The target was the bacterial endoribonuclease VapD.

Target sequence: MYAIAFDLKVSDLEQHYSGNSYNNAYGDIKKYLETKGFTRQQGSVYFGDPDQVDAVKCVMAVNALSNQFPWFKQCVTDIRMLRIEENNDLTPAL

Starting antibody Fv, numbered sequentially along each chain: VH: EVQLVESGGGLVQPGGSLRLSCAASGFTIKSTAIHWVRQAPGKGLEWVASIYRGGSSKYYADSVKGRFTISADTSKNTAYLQMNSLRAEDTAVYYCARENRKWVLDYWGQGTLVTVSS VL: DIQMTQSPSSLSASVGDRVTITCRASQSILDDLAWYQQKPGKAPKLLIYSASKLQSGVPSRFSGSRSGTDFTLTISSLQPEDFATYYCQQYYDKRRTFGQGTKVEIK

This is the structural model for those sequences.
Amino acid sequence: MYAIAFDLKVSDLEQHYSGNSYNNAYGDIKKYLETKGFTRQQGSVYFGDPDQVDAVKCVMAVNALSNQFPWFKQCVTDIRMLRIEENNDLTPAL
Amino acid sequence: EVQLVESGGGLVQPGGSLRLSCAASGFTIKSTAIHWVRQAPGKGLEWVASIYRGGSSKYYADSVKGRFTISADTSKNTAYLQMNSLRAEDTAVYYCARENRKWVLDYWGQGTLVTVSS
Amino acid sequence: DIQMTQSPSSLSASVGDRVTITCRASQSILDDLAWYQQKPGKAPKLLIYSASKLQSGVPSRFSGSRSGTDFTLTISSLQPEDFATYYCQQYYDKRRTFGQGTKVEIK
Repeated sequence: MYAIAFDLKVSDLEQHYSGNSYNNAYGDIKKYLETKGFTRQQGSVYFGDPDQVDAVKCVMAVNALSNQFPWFKQCVTDIRMLRIEENNDLTPAL
Repeated sequence: EVQLVESGGGLVQPGGSLRLSCAASGFTIKSTAIHWVRQAPGKGLEWVASIYRGGSSKYYADSVKGRFTISADTSKNTAYLQMNSLRAEDTAVYYCARENRKWVLDYWGQGTLVTVSS
Repeated sequence: DIQMTQSPSSLSASVGDRVTITCRASQSILDDLAWYQQKPGKAPKLLIYSASKLQSGVPSRFSGSRSGTDFTLTISSLQPEDFATYYCQQYYDKRRTFGQGTKVEIK
């Protein structure tokens, strides 16, 4: 299973995002990545459905995201693809 | 070379059933998605169903939901469309097509004709 | 479902003409639109993806553009092999939809 994780700089969003609130930028990203087989896990971490998403699809999704939203490239401070071998729920350890 | 070959079309009465096959070669269906697209005689293209990587991610057009089931046998590199409760409006050429990594349908089979008539 | 309204339904043109076909989405689909060409008795062939990007092996006389929810396929100089039916398809939603098609006929 693969995931995309990214960080956006709020000051860059305030400068470059064309909407009324920079929080709408996170909504735009969420809507788009969901059409490409990703689900937001928490924050800006998106898990790819193993049936729809492989490593190449992650790269293509990020490329498409940056083309669809020109402000995205300006606001990203870090973006990674993660290969996940196991996804374990740690709630029982609380 | 990438090829898709549909089979299983024919004449069937309303309310009947047919199973279409889409045999893939030159790629593995486990690596991508297979789509079914139909075209009624003299009409446009209508998307019908998709299955991703031969797995549990499946999608259907409203016009066929509950009547058609898409499936795959990855060991045979073949996708299937089980068509139940067939109606006259299901009469069409049925194509299978491969979704590439840019989410578009880059390779199509030749089609198989399904005729639903009394 | 996202409706794709394609116009015109048919057109007649001569070899060498500039041909323009339009497709309108019922909601925003961003650039998630493809164009296909279909000749009689044949399967569709991919021409354009991402609204404006040319598929490998497709002649450069084909181009696509987007303005909001309006999409345009242009053939800059029509050739004899371009007489066919053209379809747009949105792939923004998993439940894809095609336009109704535009038949391009020889004048």

Binding was never measured; all structures and outcomes described here were computational predictions.

## Variant 1: VL position 32

VL aspartate 32, in CDR-L1, was changed to serine. The aspartate had formed a salt bridge with target Lys36 and hydrogen bonds with target Tyr32 and Gln68. The calculation strongly disfavored the variant, so the starting design remained the parent, the best design so far. No reliable pose emerged, probably because a short, neutral serine could not replace the carboxylate's charge pairing.

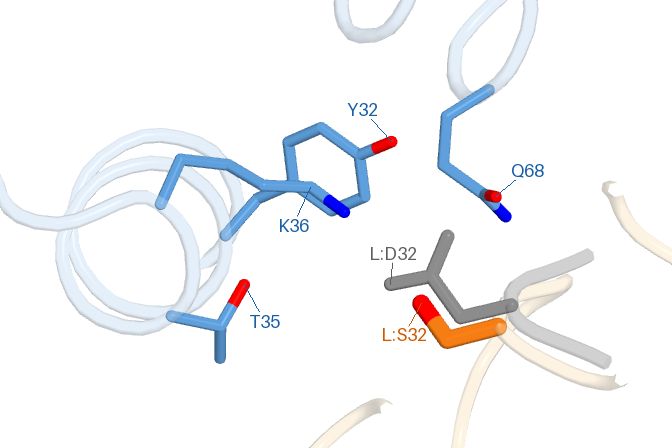
VL aspartate 32 to serine near target Tyr32, Thr35, Lys36 and Gln68, with the old side chain gray, the new one orange and the target's residues blue. These views use one predicted model apiece and draw its polar contacts as dashes; some don't hold up in repeat predictions, and the text doesn't count them.

## Variant 2: VH position 100, VL positions 31 and 91

This variant combined VH asparagine 100 to arginine, VL aspartate 31 to valine and VL tyrosine 91 to phenylalanine. Asn100 had grazed target Lys57, and Tyr91 target Lys36, while Asp31 had rested against target Gln68 and hydrogen-bonded to it through its backbone. The combination was strongly disfavored and was dropped. The model could not place it confidently, and no single replacement could be blamed.

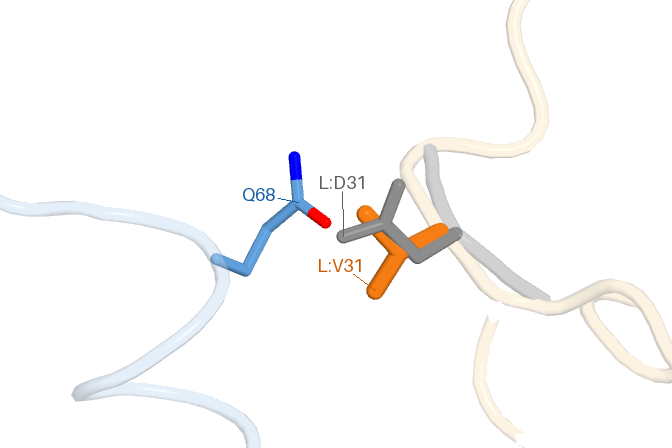
VL aspartate 31 to valine beside target Gln68.

## Variant 3: VH position 57

In CDR-H2, VH serine 57 was changed to leucine. The serine had hydrogen-bonded to target Asp49 and Asp51, engaging the latter through its backbone as well. Leucine was disfavored by the calculation and was not kept. Its pose was uncertain, but a larger hydrocarbon side chain without a hydroxyl was plausibly a poor partner for this acidic loop.

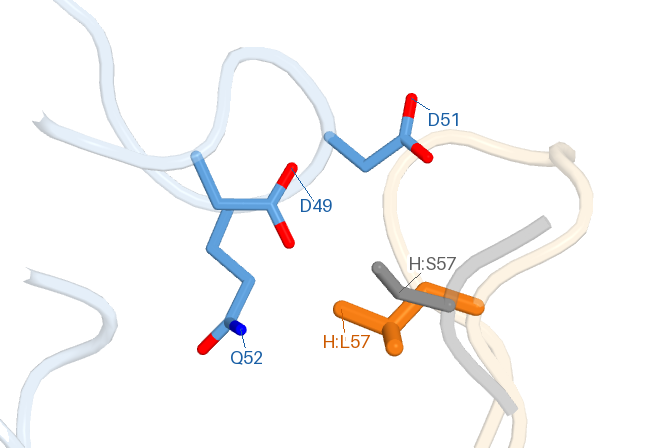
VH serine 57 to leucine, with target Asp49, Asp51 and Gln52.

## Variant 4: VH position 103

VH tryptophan 103 was changed to phenylalanine. From CDR-H3, its indole had lain against target Lys36, Lys57, Met60, Ala61 and Ala64, all in helices. The calculation came out strongly against this replacement, and the parent stood. No dependable complex was predicted. The smaller ring probably could not cover the nonpolar surface offered by the methionine, alanines and lysine stems.

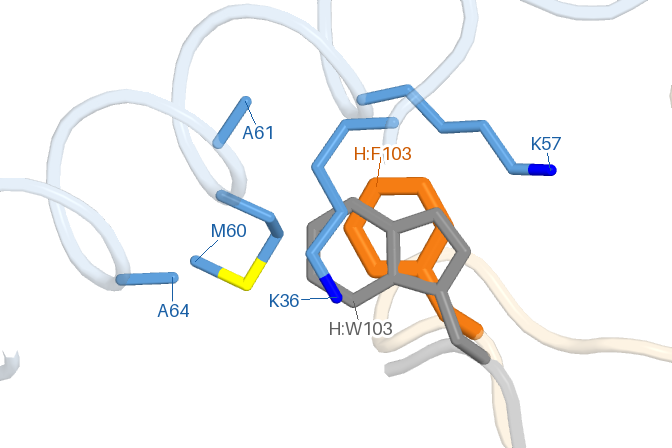
VH tryptophan 103 to phenylalanine among target Lys36, Lys57, Met60, Ala61 and Ala64.

## Variant 5: VH positions 57 and 101, VL position 31

VH serine 57 to threonine was combined with VH arginine 101 to proline and VL aspartate 31 to valine. Ser57 had bonded to target Asp49 and Asp51, and VL Asp31 had contacted target Gln68. Arg101 had paired with target Asp54 and leaned on target Val56 and Lys57. The calculation favored the variant, which became the parent.

Thr57 kept the bonds to Asp51 and added packing against target Gln52, though the bond to Asp49 disappeared, as did the backbone bond from VH Ser56 to Asp51. Pro101 touched only Val56, and Val31 preserved the Gln68 contacts. VL Asp32 gained packing against target Tyr32. Threonine's extra methyl or proline's rigidity may have helped, but their contributions could not be separated.

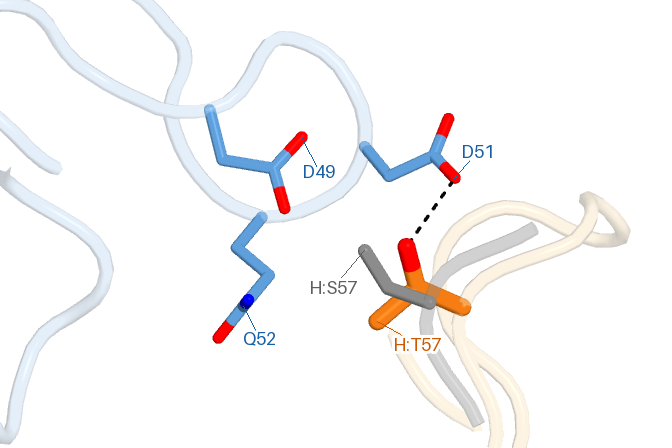
VH serine 57 to threonine, with target Asp49, Asp51 and Gln52.

## Variant 6: VL position 32

VL aspartate 32, salt-bridged to target Lys36 and both bonded to and packed against target Tyr32, was changed to tryptophan. The variant was disfavored and set aside. The antibody adopted a different pose, in which Trp32 hydrogen-bonded to the backbone of target Gln52 and lay against Gln52 and Lys57. A bulky, uncharged ring apparently could not sustain the original arrangement.

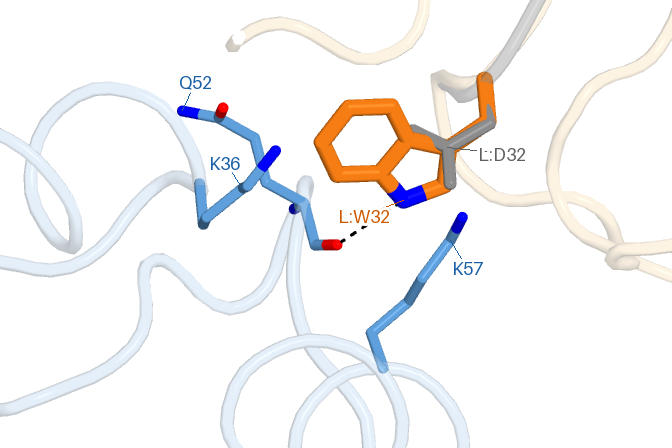
VL aspartate 32 to tryptophan, with the old binder laid onto the new pose and target Lys36, Gln52 and Lys57 drawn.

## Variant 7: VH position 31

VH serine 31, a CDR-H1 residue that only brushed target Asp54, was changed to arginine. The calculation was essentially indifferent, and the parent was retained. Arg31 found no persistent contact, suggesting that a positive charge at this edge of the interface had little to offer despite the nearby acid.

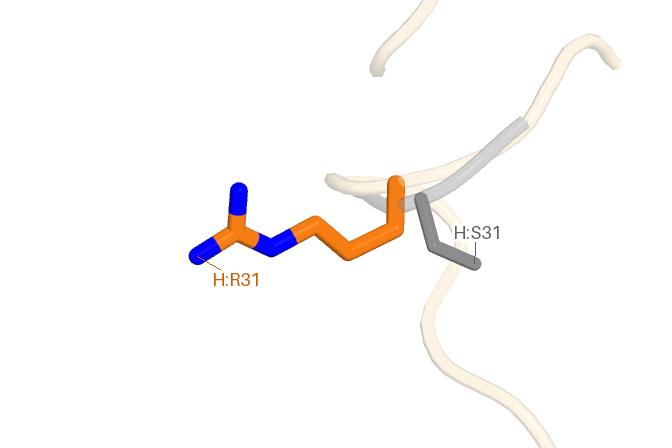
VH serine 31 to arginine, with no target residue close enough to be drawn.

## Variant 8: VL position 92

In CDR-L3, VL tyrosine 92 was changed to arginine. Its ring had rested on target Thr35. Arginine was strongly disfavored by the calculation and went no further. With no trustworthy pose, the likeliest explanation was the loss of aromatic packing, perhaps aggravated by a positive charge near target Lys31 and Lys36.

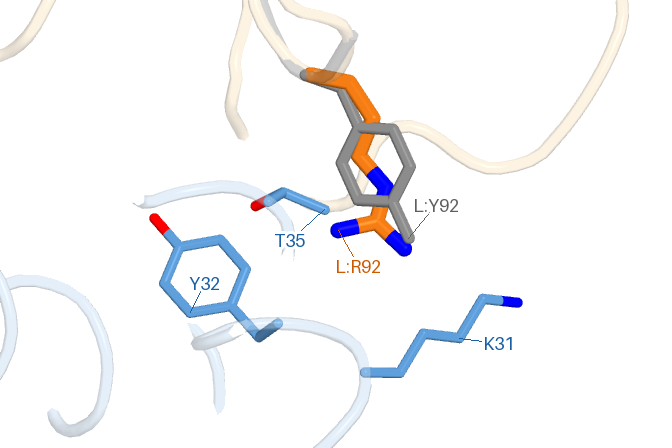
VL tyrosine 92 to arginine, laid onto the parent's pose, with target Lys31, Tyr32 and Thr35.

## Variant 9: VH position 53

VH arginine 53 was changed to glycine. This CDR-H2 arginine had formed a salt bridge with target Asp54, bonded to the backbone of target Pro50 and packed against target Asp51. Glycine was favored by the calculation, and the variant became the parent.

Gly53 made a backbone-to-backbone hydrogen bond with Asp51. VH Ser56 also recovered its backbone bond to Asp51, and VH Thr57 bonded to target Asp49. Removing the side chain probably let the two loops fit more closely, which outweighed the lost salt bridge.

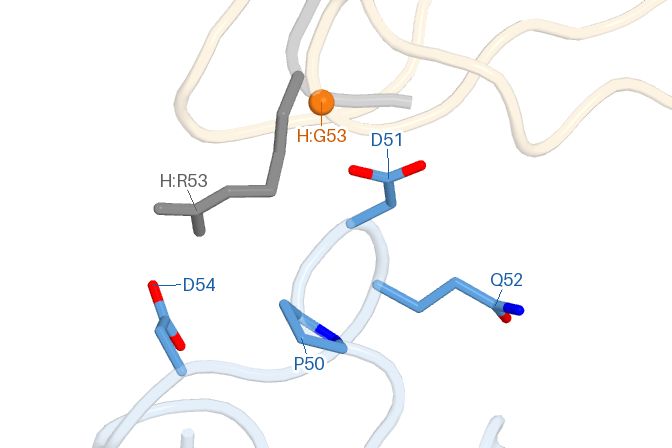
VH arginine 53 to glycine, with target Pro50, Asp51, Gln52 and Asp54.

## Variant 10: VH position 100

VH asparagine 100, in marginal contact with target Lys57, was changed to isoleucine. The calculation disfavored it, leaving the parent in place. Ile100 was equally peripheral, and VH Pro101 even gained packing against Lys57, so the contacts did not explain the result.

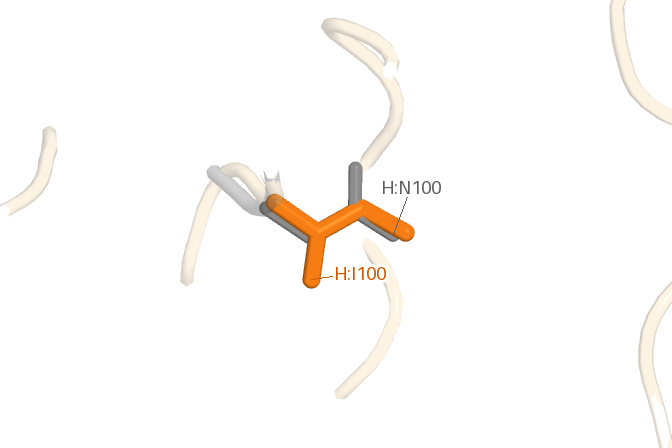
VH asparagine 100 to isoleucine, with no target residue near enough to be drawn.

## Variant 11: VL position 32

VL aspartate 32 was changed to alanine, removing the carboxylate that had engaged target Tyr32 and Lys36. This variant was strongly disfavored and was discarded. No confident placement was found. A methyl group could supply neither the hydrogen bond nor the salt bridge, which reinforced the inference drawn from serine.

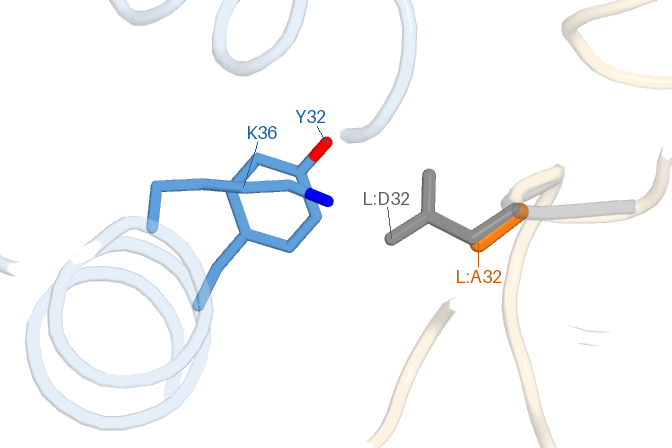
VL aspartate 32 to alanine, laid onto the parent's pose, with target Tyr32 and Lys36.

## Variant 12: VH position 55, VL positions 32 and 92

VH glycine 55 to serine accompanied VL aspartate 32 to asparagine and VL tyrosine 92 to valine. Gly55 had skimmed target Asp51, Asp32 had engaged target Tyr32 and Lys36, and Tyr92 had covered target Thr35. The calculation strongly disfavored the set, and none was carried forward. The pose was unresolved. Losing the charge at 32 and the ring at 92 fitted earlier results, although this variant isolated neither effect.

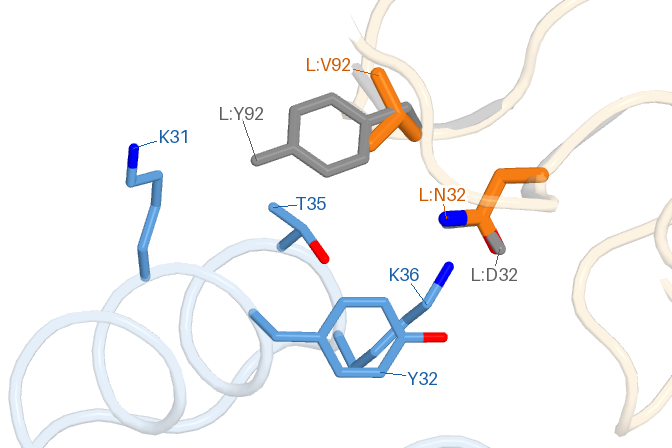
VL aspartate 32 to asparagine and tyrosine 92 to valine, laid onto the parent's pose, with target Lys31, Tyr32, Thr35 and Lys36.

## Variant 13: VL position 91

VL tyrosine 91, which lightly touched target Lys36 from CDR-L3, was changed to glutamate. The replacement was disfavored and the parent kept. Glu91 remained at the fringe of Lys36 and formed no salt bridge. The ring may have had a structural role within the antibody that the target contacts did not reveal.

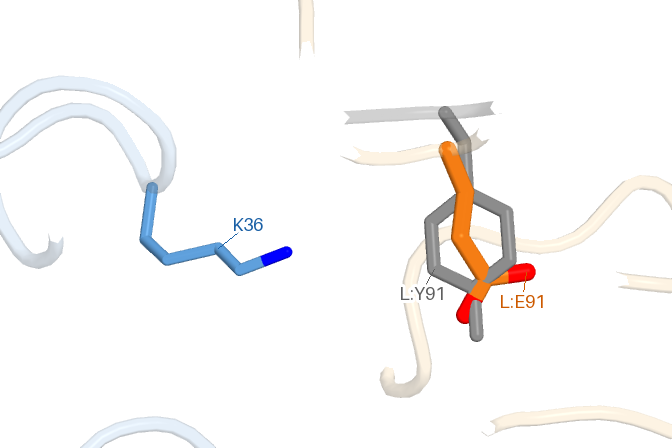
VL tyrosine 91 to glutamate near target Lys36.

## Variant 14: VH position 52

VH tyrosine 52, packed against target Asp51 and Gln52, was changed to phenylalanine. The calculation rated the two about equally, so the tyrosine stayed. Phe52 preserved the packing, and VL Tyr91 gained a backbone hydrogen bond to target Lys36. The ring evidently sufficed without its hydroxyl.

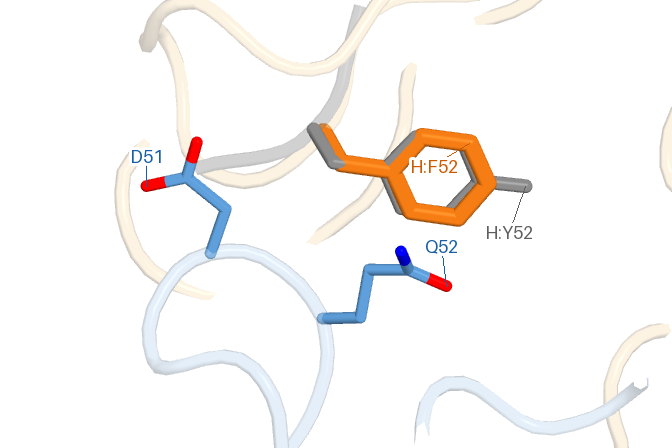
VH tyrosine 52 to phenylalanine against target Asp51 and Gln52.

## Variant 15: VL position 31

VL valine 31 was changed to serine. The valine had packed against target Gln68 and bonded to it through its backbone. The calculation favored serine, making this variant the parent. Ser31 kept the backbone bond but gave up the packing. A small polar group may have suited this spot better, though no new contact accounted for the gain.

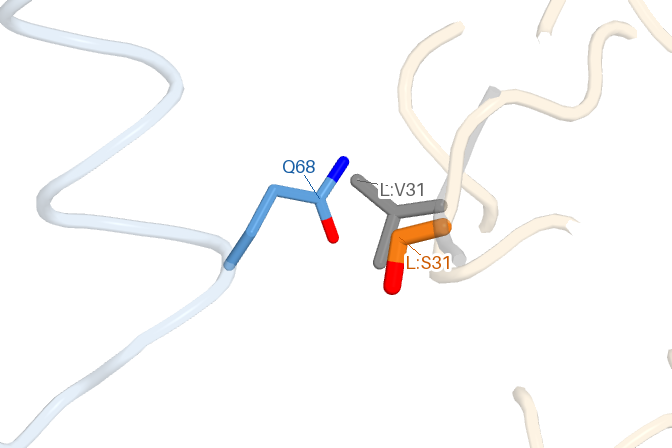
VL valine 31 to serine beside target Gln68.

## Variant 16: VL position 91

VL tyrosine 91, still only glancing off target Lys36, was changed to methionine. Methionine was disfavored by the calculation and was not adopted. It did gain a backbone hydrogen bond to Lys36, but, as with glutamate, removing the ring may have cost the loop some internal support.

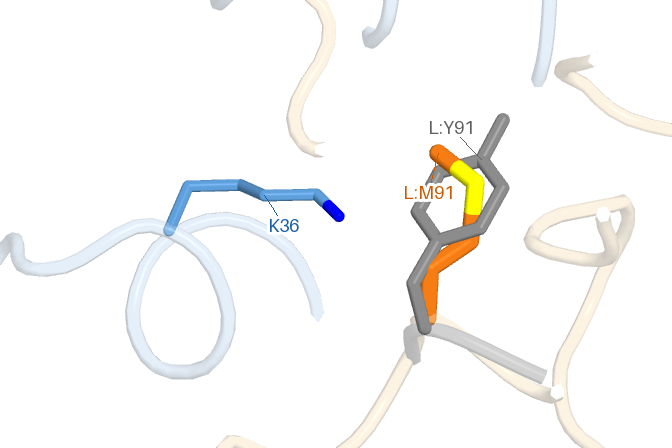
VL tyrosine 91 to methionine near target Lys36.

## The resulting design

Variant 15 was the best overall, strongly favored over the starting design and with a confidently predicted interface. It carried VH Gly53, Thr57 and Pro101, together with VL Ser31.

Final sequence: VH: EVQLVESGGGLVQPGGSLRLSCAASGFTIKSTAIHWVRQAPGKGLEWVASIYGGGSTKYYADSVKGRFTISADTSKNTAYLQMNSLRAEDTAVYYCARENPKWVLDYWGQGTLVTVSS VL: DIQMTQSPSSLSASVGDRVTITCRASQSILSDLAWYQQKPGKAPKLLIYSASKLQSGVPSRFSGSRSGTDFTLTISSLQPEDFATYYCQQYYDKRRTFGQGTKVEIK

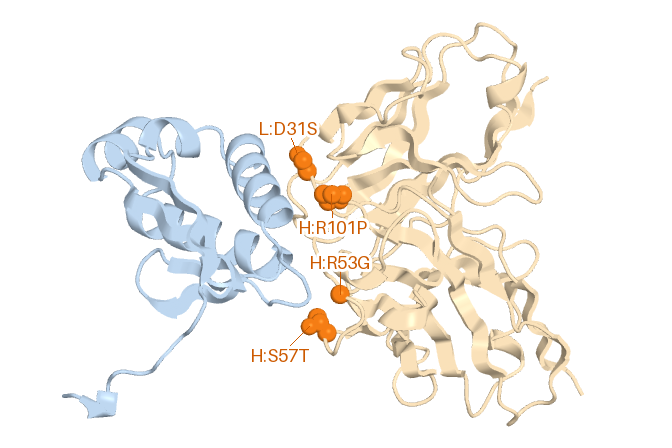
The final complex, with the target pale blue, the binder pale orange and the side chains that differ from the start as orange spheres.

On the target's helices, the predictions favored a carboxylate at VL 32 for target Lys36, Tyr32 and Gln68, a tryptophan at VH 103 over target Met60 and its neighbors, and a tyrosine at VL 92 on target Thr35. Serine was preferred to valine at VL 31. The salt bridge from VH Glu99 to target Lys57 persisted but was never tested.

At the target's loop from Asp49 to Gln52, the predictions favored close hydrogen bonding, with glycine at VH 53 and a small hydroxyl-bearing residue at VH 57, alongside either tyrosine or phenylalanine at VH 52. Salt bridges to target Asp54 appeared dispensable. The changes to avoid were neutralizing VL 32, shrinking VH 103, placing leucine at VH 57 or isoleucine at VH 100, and removing the rings at VL 91 and 92.